# Shaping a nanobody to the loops of a TIGR01244 family phosphatase

A methionine on a surface loop stands out in this otherwise largely polar site on a TIGR01244 family phosphatase from Aurantiacibacter. Nearby lie a run of acidic residues and a pair of arginines. The binder is a nanobody (VHH) of 123 residues. All structures and binding outcomes here come from computer prediction, and none is measured.

Target sequence, possibly one domain of the protein: MEPTKLSETLSVAGQVTAEEVEQLAEAGFKSIICNRPDDEEPGQPDFADIAAAAQAQGMEVRHIPVDAMHPVEMQKDEFARALAEMPAPVLAYCRTGNRCTMLHHAVSG

Starting nanobody: QVKLEESGGGSVQAGGSLRLSCAASGHTSGIEGVGWFRQVPGKEREGVARIFIRKGSTWYADSVRDRFTISQDNAKNTVYLQMNSLKLEDTAIYYCTLLGFSGPLDLIVPLVWGQGTQVTVSS

In silico complex, binder last:
Amino acid sequence: MEPTKLSETLSVAGQVTAEEVEQLAEAGFKSIICNRPDDEEPGQPDFADIAAAAQAQGMEVRHIPVDAMHPVEMQKDEFARALAEMPAPVLAYCRTGNRCTMLHHAVSG
Amino acid sequence: QVKLEESGGGSVQAGGSLRLSCAASGHTSGIEGVGWFRQVPGKEREGVARIFIRKGSTWYADSVRDRFTISQDNAKNTVYLQMNSLKLEDTAIYYCTLLGFSGPLDLIVPLVWGQGTQVTVSS
């Protein structure tokens, strides 16, 4: 996966693997936010596995899923708080990065 | 085209149980899951539970976790919501919906809505 930088502190990407988490740590990312619910597709890595990999690298991690039950408008305040609280730079991911980008736009006005 | 038929609503005393059914007919390609939403008059619809069809993975709102169970019978194209230990606050119109990926947003969304069924919990 290749992160897309949206701000000085936030980059977004599509689905991350546990192996890629180590690469993100080496690239200097300090935090990960997952904006994807578990089990959307067959073969999708569980958030718990990504979180374990992140914590093993000393990274903070949060799960703020966007889906039919949790639209962008419902999740945007929690996303904004996470960006304010978590050590930067932050990598947010979902299936393709689009939900993360929508959240960024919702909190940036 | 797809049609949804909800049933199983009604009146029950607090602490009681109801089982809602959502039967789908017609073409269902592109459907990833089934969800239940509820709406109290004057408020926005809120998600209650959903199941992803292929893995059977479930999600529940915190307010109903451990009291409601969503399940599926693939042979009948039917999803059930078993509602136990009902509280006054569970009174609402319950809607089932078919969930699928839509548009450039790459997001699972409600694609088809049922007509809704009333659940009334009394003391």

Numbering runs sequentially along each chain and follows no antibody scheme. At the start, the nanobody's CDR2 lies against the target's Asp39, Glu40, Pro42, Met69 and His70, while CDR3 reaches from the acidic loop to the target's Arg95, Thr96 and Arg99. Each candidate is compared with the parent sequence, meaning the best design up to that point. All changes are in the nanobody.

## 1. F101L

Q: What does F101L do in CDR3?

A: Predicted affinity decreases, so the parent sequence stays. Phe101 rests against the target's Glu40, Glu41 and Arg95, and with leucine the model finds no dependable binding position. A flat ring may cover these long charged side chains better than a smaller, branched group.

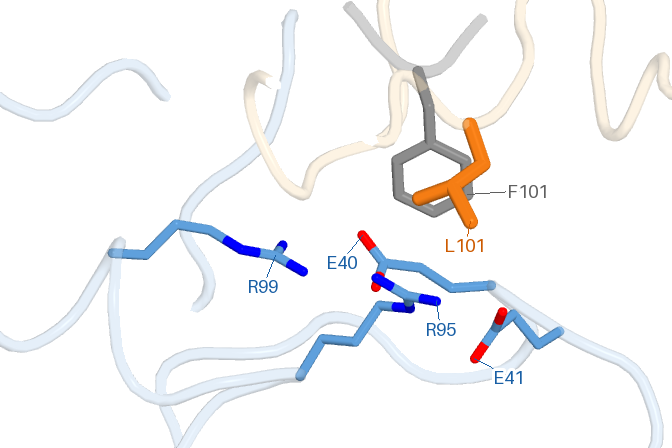
F101L beside target Glu40, Glu41, Arg95 and Arg99, with the old side chain gray, the new one orange and the target's residues blue. In every panel, a dashed line is a polar contact in that particular model; the text counts only contacts that most of the models share.

## 2. I108E

Q: How does I108E, further along CDR3, affect binding?

A: It is predicted to improve binding and enters the parent sequence. Ile108 touches the target's Glu40 and forms a backbone hydrogen bond with its Ala68. Glu108 lies against Ala68, close to the like charges of Glu40 and Asp67. The nanobody's Leu99 also reaches Ala68, while Phe101 loses target Glu41 and Leu107 loses target Val66. Since neighboring acids ordinarily repel, these contacts do not readily explain the gain.

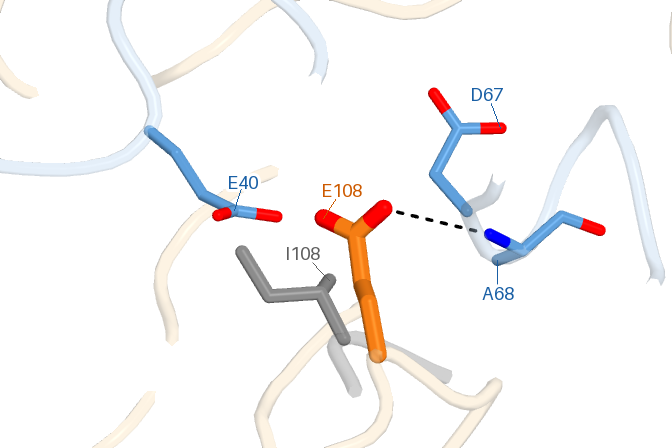
I108E with target Glu40, Asp67 and Ala68.

## 3. P104R and D106G

Q: What follows when CDR3 takes both P104R and D106G?

A: Predicted affinity decreases sharply, and the pair is dropped. Pro104 has no lasting target contact, but Asp106 forms a salt bridge with the target's Arg95 and a hydrogen bond with Thr96. The candidate's placement is uncertain. Glycine cannot make those side-chain bonds, and losing proline may loosen the loop, so either change could contribute.

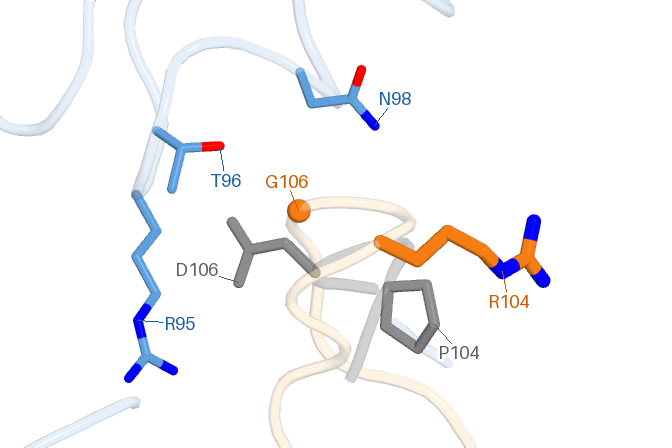
P104R and D106G near target Arg95, Thr96 and Asn98.

## 4. D106Q

Q: How does the nanobody fare with D106Q alone?

A: This change is predicted to impair binding and is not kept. No reliable complex emerges. Glutamine can form hydrogen bonds, but it is longer than aspartate and uncharged, which suggests that the target's Arg95 and Thr96 favor a short, negative partner.

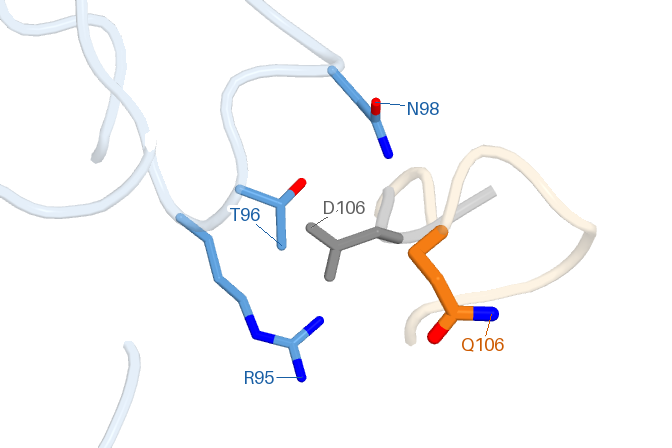
D106Q with target Arg95, Thr96 and Asn98.

## 5. G35F

Q: What is the effect of G35F in CDR1?

A: A large decrease in predicted affinity rules it out. Gly35 only grazes the target's Met69, and with phenylalanine the model cannot settle on a binding position. A ring here may crowd the methionine or the nanobody side chains that surround it.

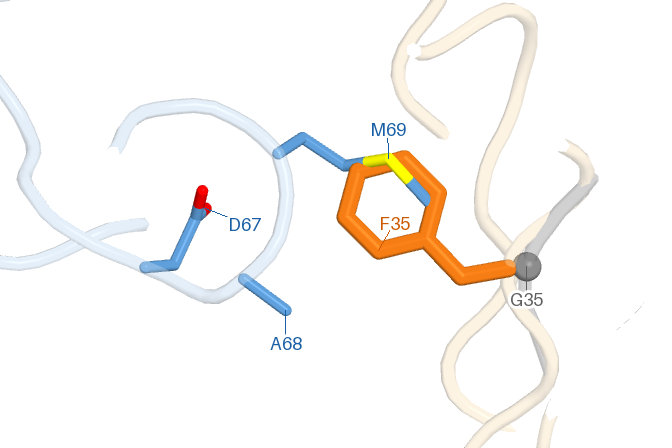
G35F laid onto the earlier design's pose, beside target Asp67, Ala68 and Met69.

## 6. E108V

Q: Where does E108V leave the design?

A: Predicted affinity decreases, and Glu108 stays. The glutamate contacts the target's Ala68 near Glu40 and Asp67, whereas valine yields no trustworthy arrangement. Removing the like charge therefore brings no benefit. With isoleucine also trailing glutamate, this position seems poorly suited to a branched, nonpolar side chain.

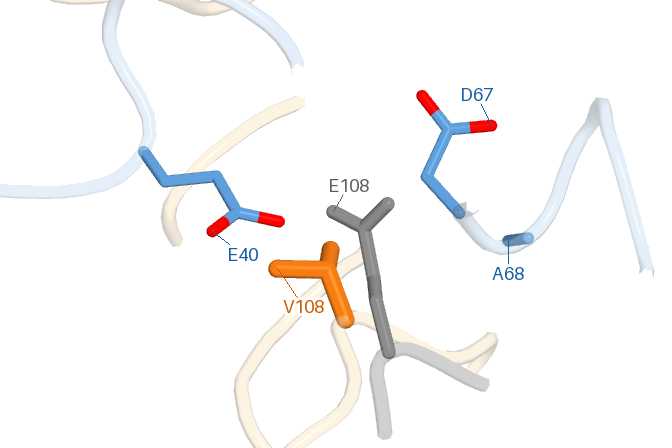
E108V with target Glu40, Asp67 and Ala68.

## 7. L107Y

Q: What comes of L107Y in CDR3?

A: It is predicted to impair binding, leaving the parent sequence as it is. Leu107 leans on the target's Arg99, and the tyrosine version cannot be placed with confidence. Aromatic rings often pair well with arginine, but this spot may lack room for one.

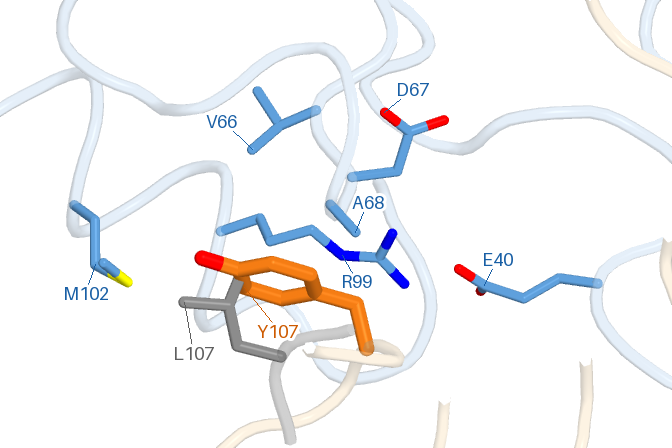
L107Y among target Glu40, Val66, Asp67, Ala68, Arg99 and Met102.

## 8. F52Y and R54Y

Q: What happens when F52Y and R54Y put tyrosines into CDR2?

A: Predicted affinity increases, and both changes are carried forward. Phe52 touches the target's Pro37, Asp39 and Glu40, and Tyr52 keeps the acidic contacts but not the proline. Arg54 touches Pro42, while Tyr54 covers Glu41 as well. Elsewhere, the nanobody's Arg50 loses a salt bridge with target Asp67. A ring at position 54 plausibly makes a good surface for proline, though neither tyrosine can be credited separately.

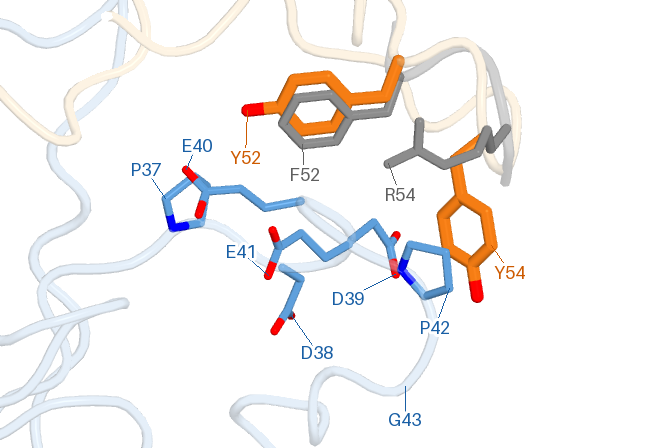
F52Y and R54Y along the target loop from Pro37 to Gly43.

## 9. K55R and L107I

Q: How do K55R in CDR2 and L107I in CDR3 perform together?

A: They are predicted to impair binding severely, and neither is retained. In the parent sequence, Lys55 forms a salt bridge with the target's Asp39 and Leu107 contacts Arg99. The candidate has no convincing bound position. Both changes preserve chemical class, so shape may be the problem, at either position or both.

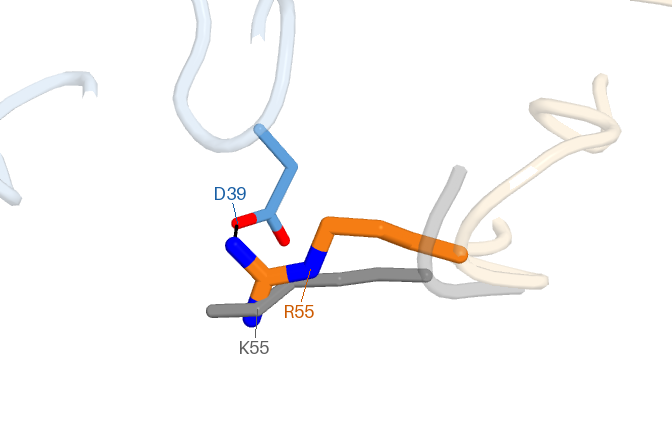
K55R beside target Asp39.

## 10. W59F and F101L

Q: What results from W59F in CDR2 combined with F101L?

A: Predicted affinity decreases, so the pair is set aside. Phe59 touches the target's Met69 and His70, just as Trp59 does. At position 101, phenylalanine's contact with Glu40 gives way to leucine's with Arg95. The nanobody's Tyr52 also loses Glu40, and its Glu32 now sits near that like charge. Poorer coverage of Glu40 could explain the decrease and fits the earlier F101L result, but the effect of W59F is unresolved.

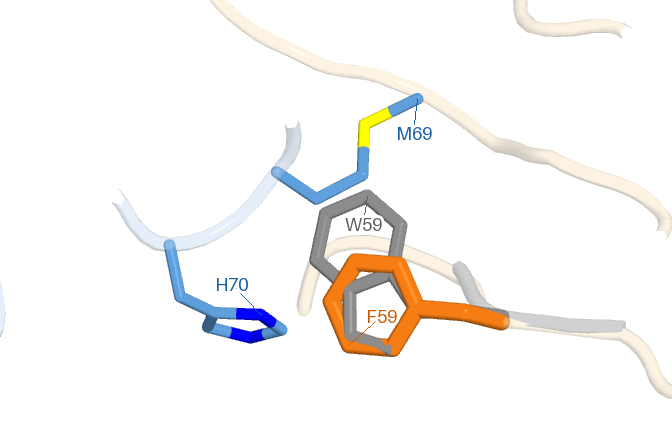
W59F with target Met69 and His70.

## 11. K55R

Q: What does K55R do by itself?

A: It is predicted to impair binding, and lysine stays. Arg55 still touches the target's Asp39 but lacks the salt bridge of Lys55, and the nanobody's Asp106 loses its backbone hydrogen bond to target Arg99. Positive charge alone apparently does not ensure the right geometry. The decrease is smaller than in candidate 9, suggesting that L107I adds to the loss there.

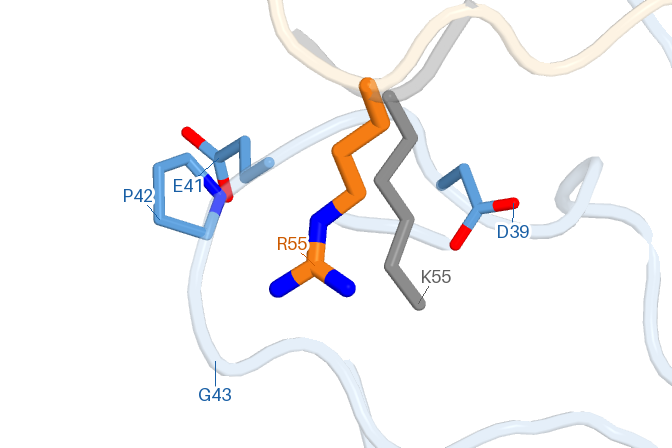
K55R with target Asp39, Glu41, Pro42 and Gly43.

## 12. Y54R and E108Y

Q: What is the outcome of Y54R together with E108Y?

A: Predicted affinity decreases steeply, and the parent sequence stands. There, Tyr54 covers the target's Glu41 and Pro42, while Glu108 lies against Asp67 and Ala68 and has a backbone hydrogen bond with the latter. The candidate gives no reliable complex. Arg54 is compatible with a bound pose in earlier designs, so suspicion falls on the bulk of Tyr108, although the pairing cannot establish that.

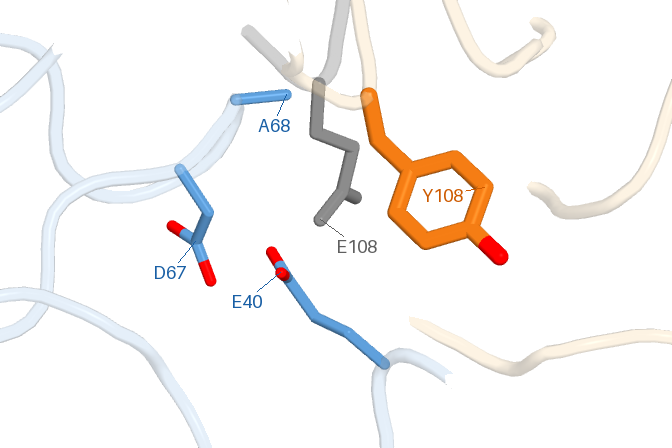
E108Y with target Glu40, Asp67 and Ala68.

## 13. S57T

Q: How does S57T in CDR2 play out?

A: It is predicted to impair binding greatly and is discarded. Ser57 sits against the target's Asp39 and forms a hydrogen bond with it. Threonine keeps the hydroxyl, yet the model no longer places the nanobody securely. The added methyl group may crowd the contact or turn the hydroxyl away.

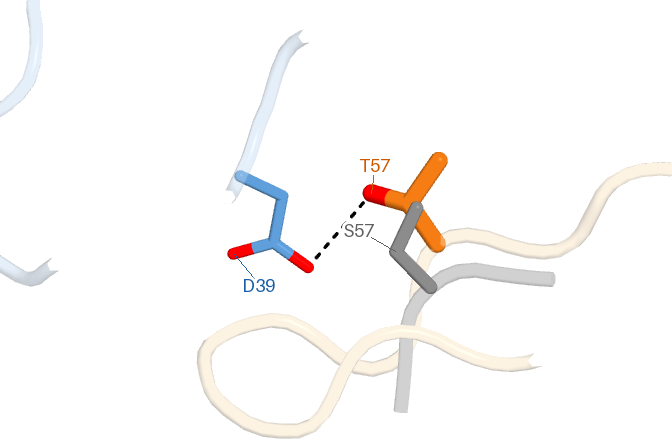
S57T beside target Asp39.

## 14. W59L and D106Y

Q: What do W59L and D106Y produce as a pair?

A: A large decrease in predicted affinity follows, so neither is kept. Trp59 contacts the target's Met69 and His70, and Asp106 bonds with Arg95, Thr96 and Arg99. The candidate's binding position is unresolved. Losing the charge at position 106 would fit the D106Q result, and the share owed to leucine is unknown.

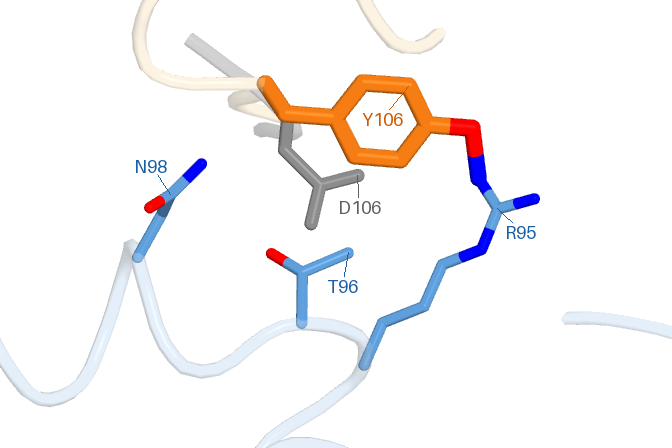
D106Y with target Arg95, Thr96 and Asn98.

## 15. G35L and R50W

Q: How does binding respond to G35L with R50W in CDR2?

A: The pair is predicted to impair it heavily and is dropped. Gly35 skims the target's Met69 and Arg50 rests against it, but their replacements give no dependable pose. Although nonpolar groups generally suit methionine, enlarging both residues may fill the space it needs.

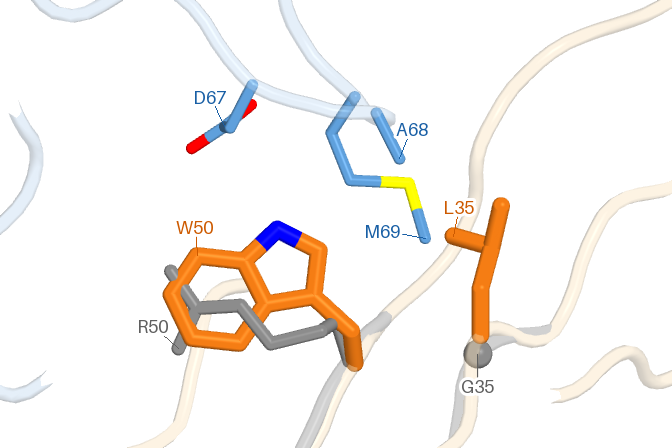
G35L and R50W laid onto the earlier design's pose, near target Asp67, Ala68 and Met69.

## 16. R50Y and L107F

Q: What happens with R50Y and L107F?

A: Predicted affinity decreases greatly, and the parent sequence is unchanged. Arg50 contacts the target's Met69 and Leu107 its Arg99. With rings at both positions, the modelled complex is uncertain. Phenylalanine may be a poor fit at position 107, as tyrosine seems to be, and Tyr50 could not form the salt bridge to target Asp67 seen earlier. Their effects cannot be separated.

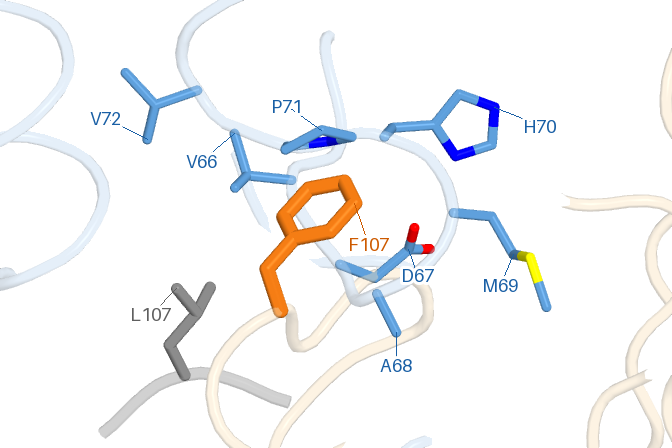
L107F laid onto the earlier design's pose, beside the target stretch from Val66 to Val72.

## 17. G35V and E108K

Q: What is the effect of combining G35V with E108K?

A: They are predicted to impair binding markedly and are not adopted. Gly35 lies at the edge of the target's Met69, and Glu108 against Asp67 and Ala68. Lysine could in principle attract Asp67, but no credible bound arrangement appears. Valine may crowd Met69, as suspected for larger residues here, so this says little about charge reversal alone.

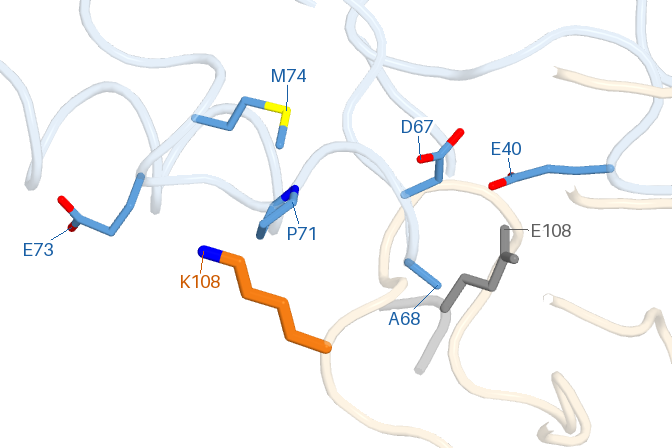
E108K laid onto the earlier design's pose, with target Glu40, Asp67 and Ala68 among the residues drawn.

## 18. E32I and W59G

Q: What do E32I in CDR1 and W59G in CDR2 do together?

A: Predicted affinity increases substantially, and both enter the parent sequence. Ile32, like Glu32, only brushes the target's Glu40, but it carries no like charge. Trp59 lies against Met69 and His70, whereas Gly59 makes only a glancing contact with Met69.

Around them, the nanobody's Phe37 reaches target Ala68, Arg50 regains its salt bridge with Asp67, and Tyr60 forms a backbone hydrogen bond to His70. Lost are the Lys55 salt bridge, the Leu107 contact with Arg99, and the backbone-to-backbone bond between Glu108 and Ala68. Removing the side chain at position 59 may let the methionine loop settle closer, and Ile32 may ease repulsion, but neither change is tested alone.

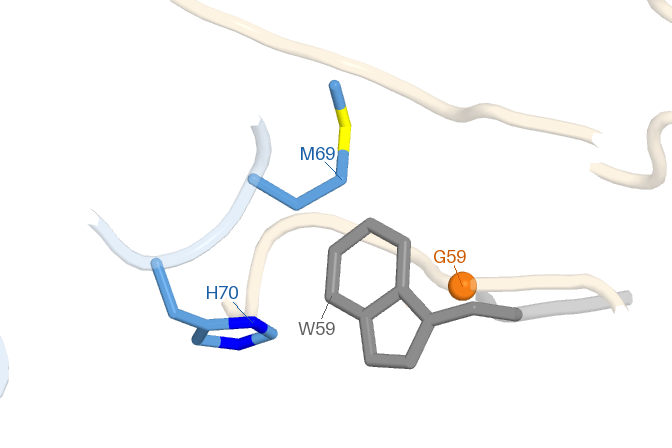
W59G with target Met69 and His70.

## The final design

The best design overall is candidate 18, which carries E32I, F52Y, R54Y, W59G and I108E. Its predicted affinity is far higher than that of the starting nanobody, and its interface is modelled with confidence.

Final sequence: QVKLEESGGGSVQAGGSLRLSCAASGHTSGIIGVGWFRQVPGKEREGVARIYIYKGSTGYADSVRDRFTISQDNAKNTVYLQMNSLKLEDTAIYYCTLLGFSGPLDLEVPLVWGQGTQVTVSS

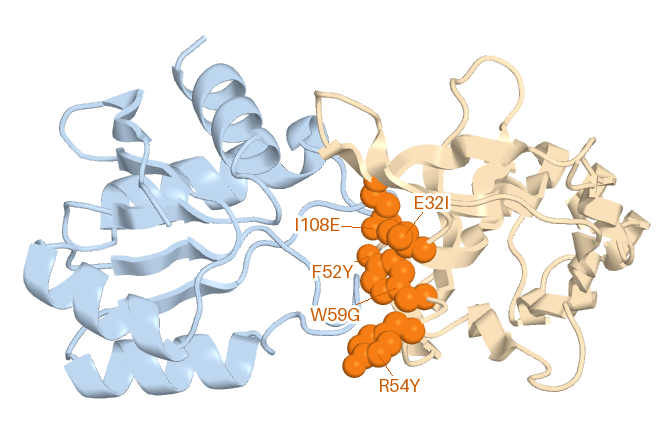
The whole final complex, with the target pale blue, the nanobody pale orange and the side chains that differ from the start as orange spheres.

## What this target wants from a binder

Along the target's acidic loop, the predictions favor aromatic surfaces and a small hydrogen-bond donor. The nanobody's Tyr52 and Tyr54 together cover Pro37, Asp39, Glu40, Glu41 and Pro42, and Phe101 spans Glu40, Glu41 and Arg95. Ser57 bonds to Asp39, with Lys55 alongside.

At the target's Arg95 and Thr96, they favor the short, negative Asp106. Its neighbor Leu107, which ends up against target Met102, is preferred to every replacement tried. Glu108 is favored despite the nearby acids and forms a hydrogen bond with the backbone of target Ala68.

Around the target's Met69, the predictions appear to favor room. The nanobody's Phe37 and Arg50 touch the methionine, Arg50 pairs with Asp67, and Tyr60 and Asp62 bond to His70. Glycines occupy positions 35 and 59, although the support for Gly59 is shared with Ile32.

The predictions argue against enlarging position 35, removing the charge at 106, or placing a ring at 107 or a branched nonpolar residue at 108. Rings at position 50 fare poorly too, though they appear only alongside other changes. Even the conservative S57T, K55R and F101L lower predicted affinity, so exact shape seems to matter here as much as chemical class.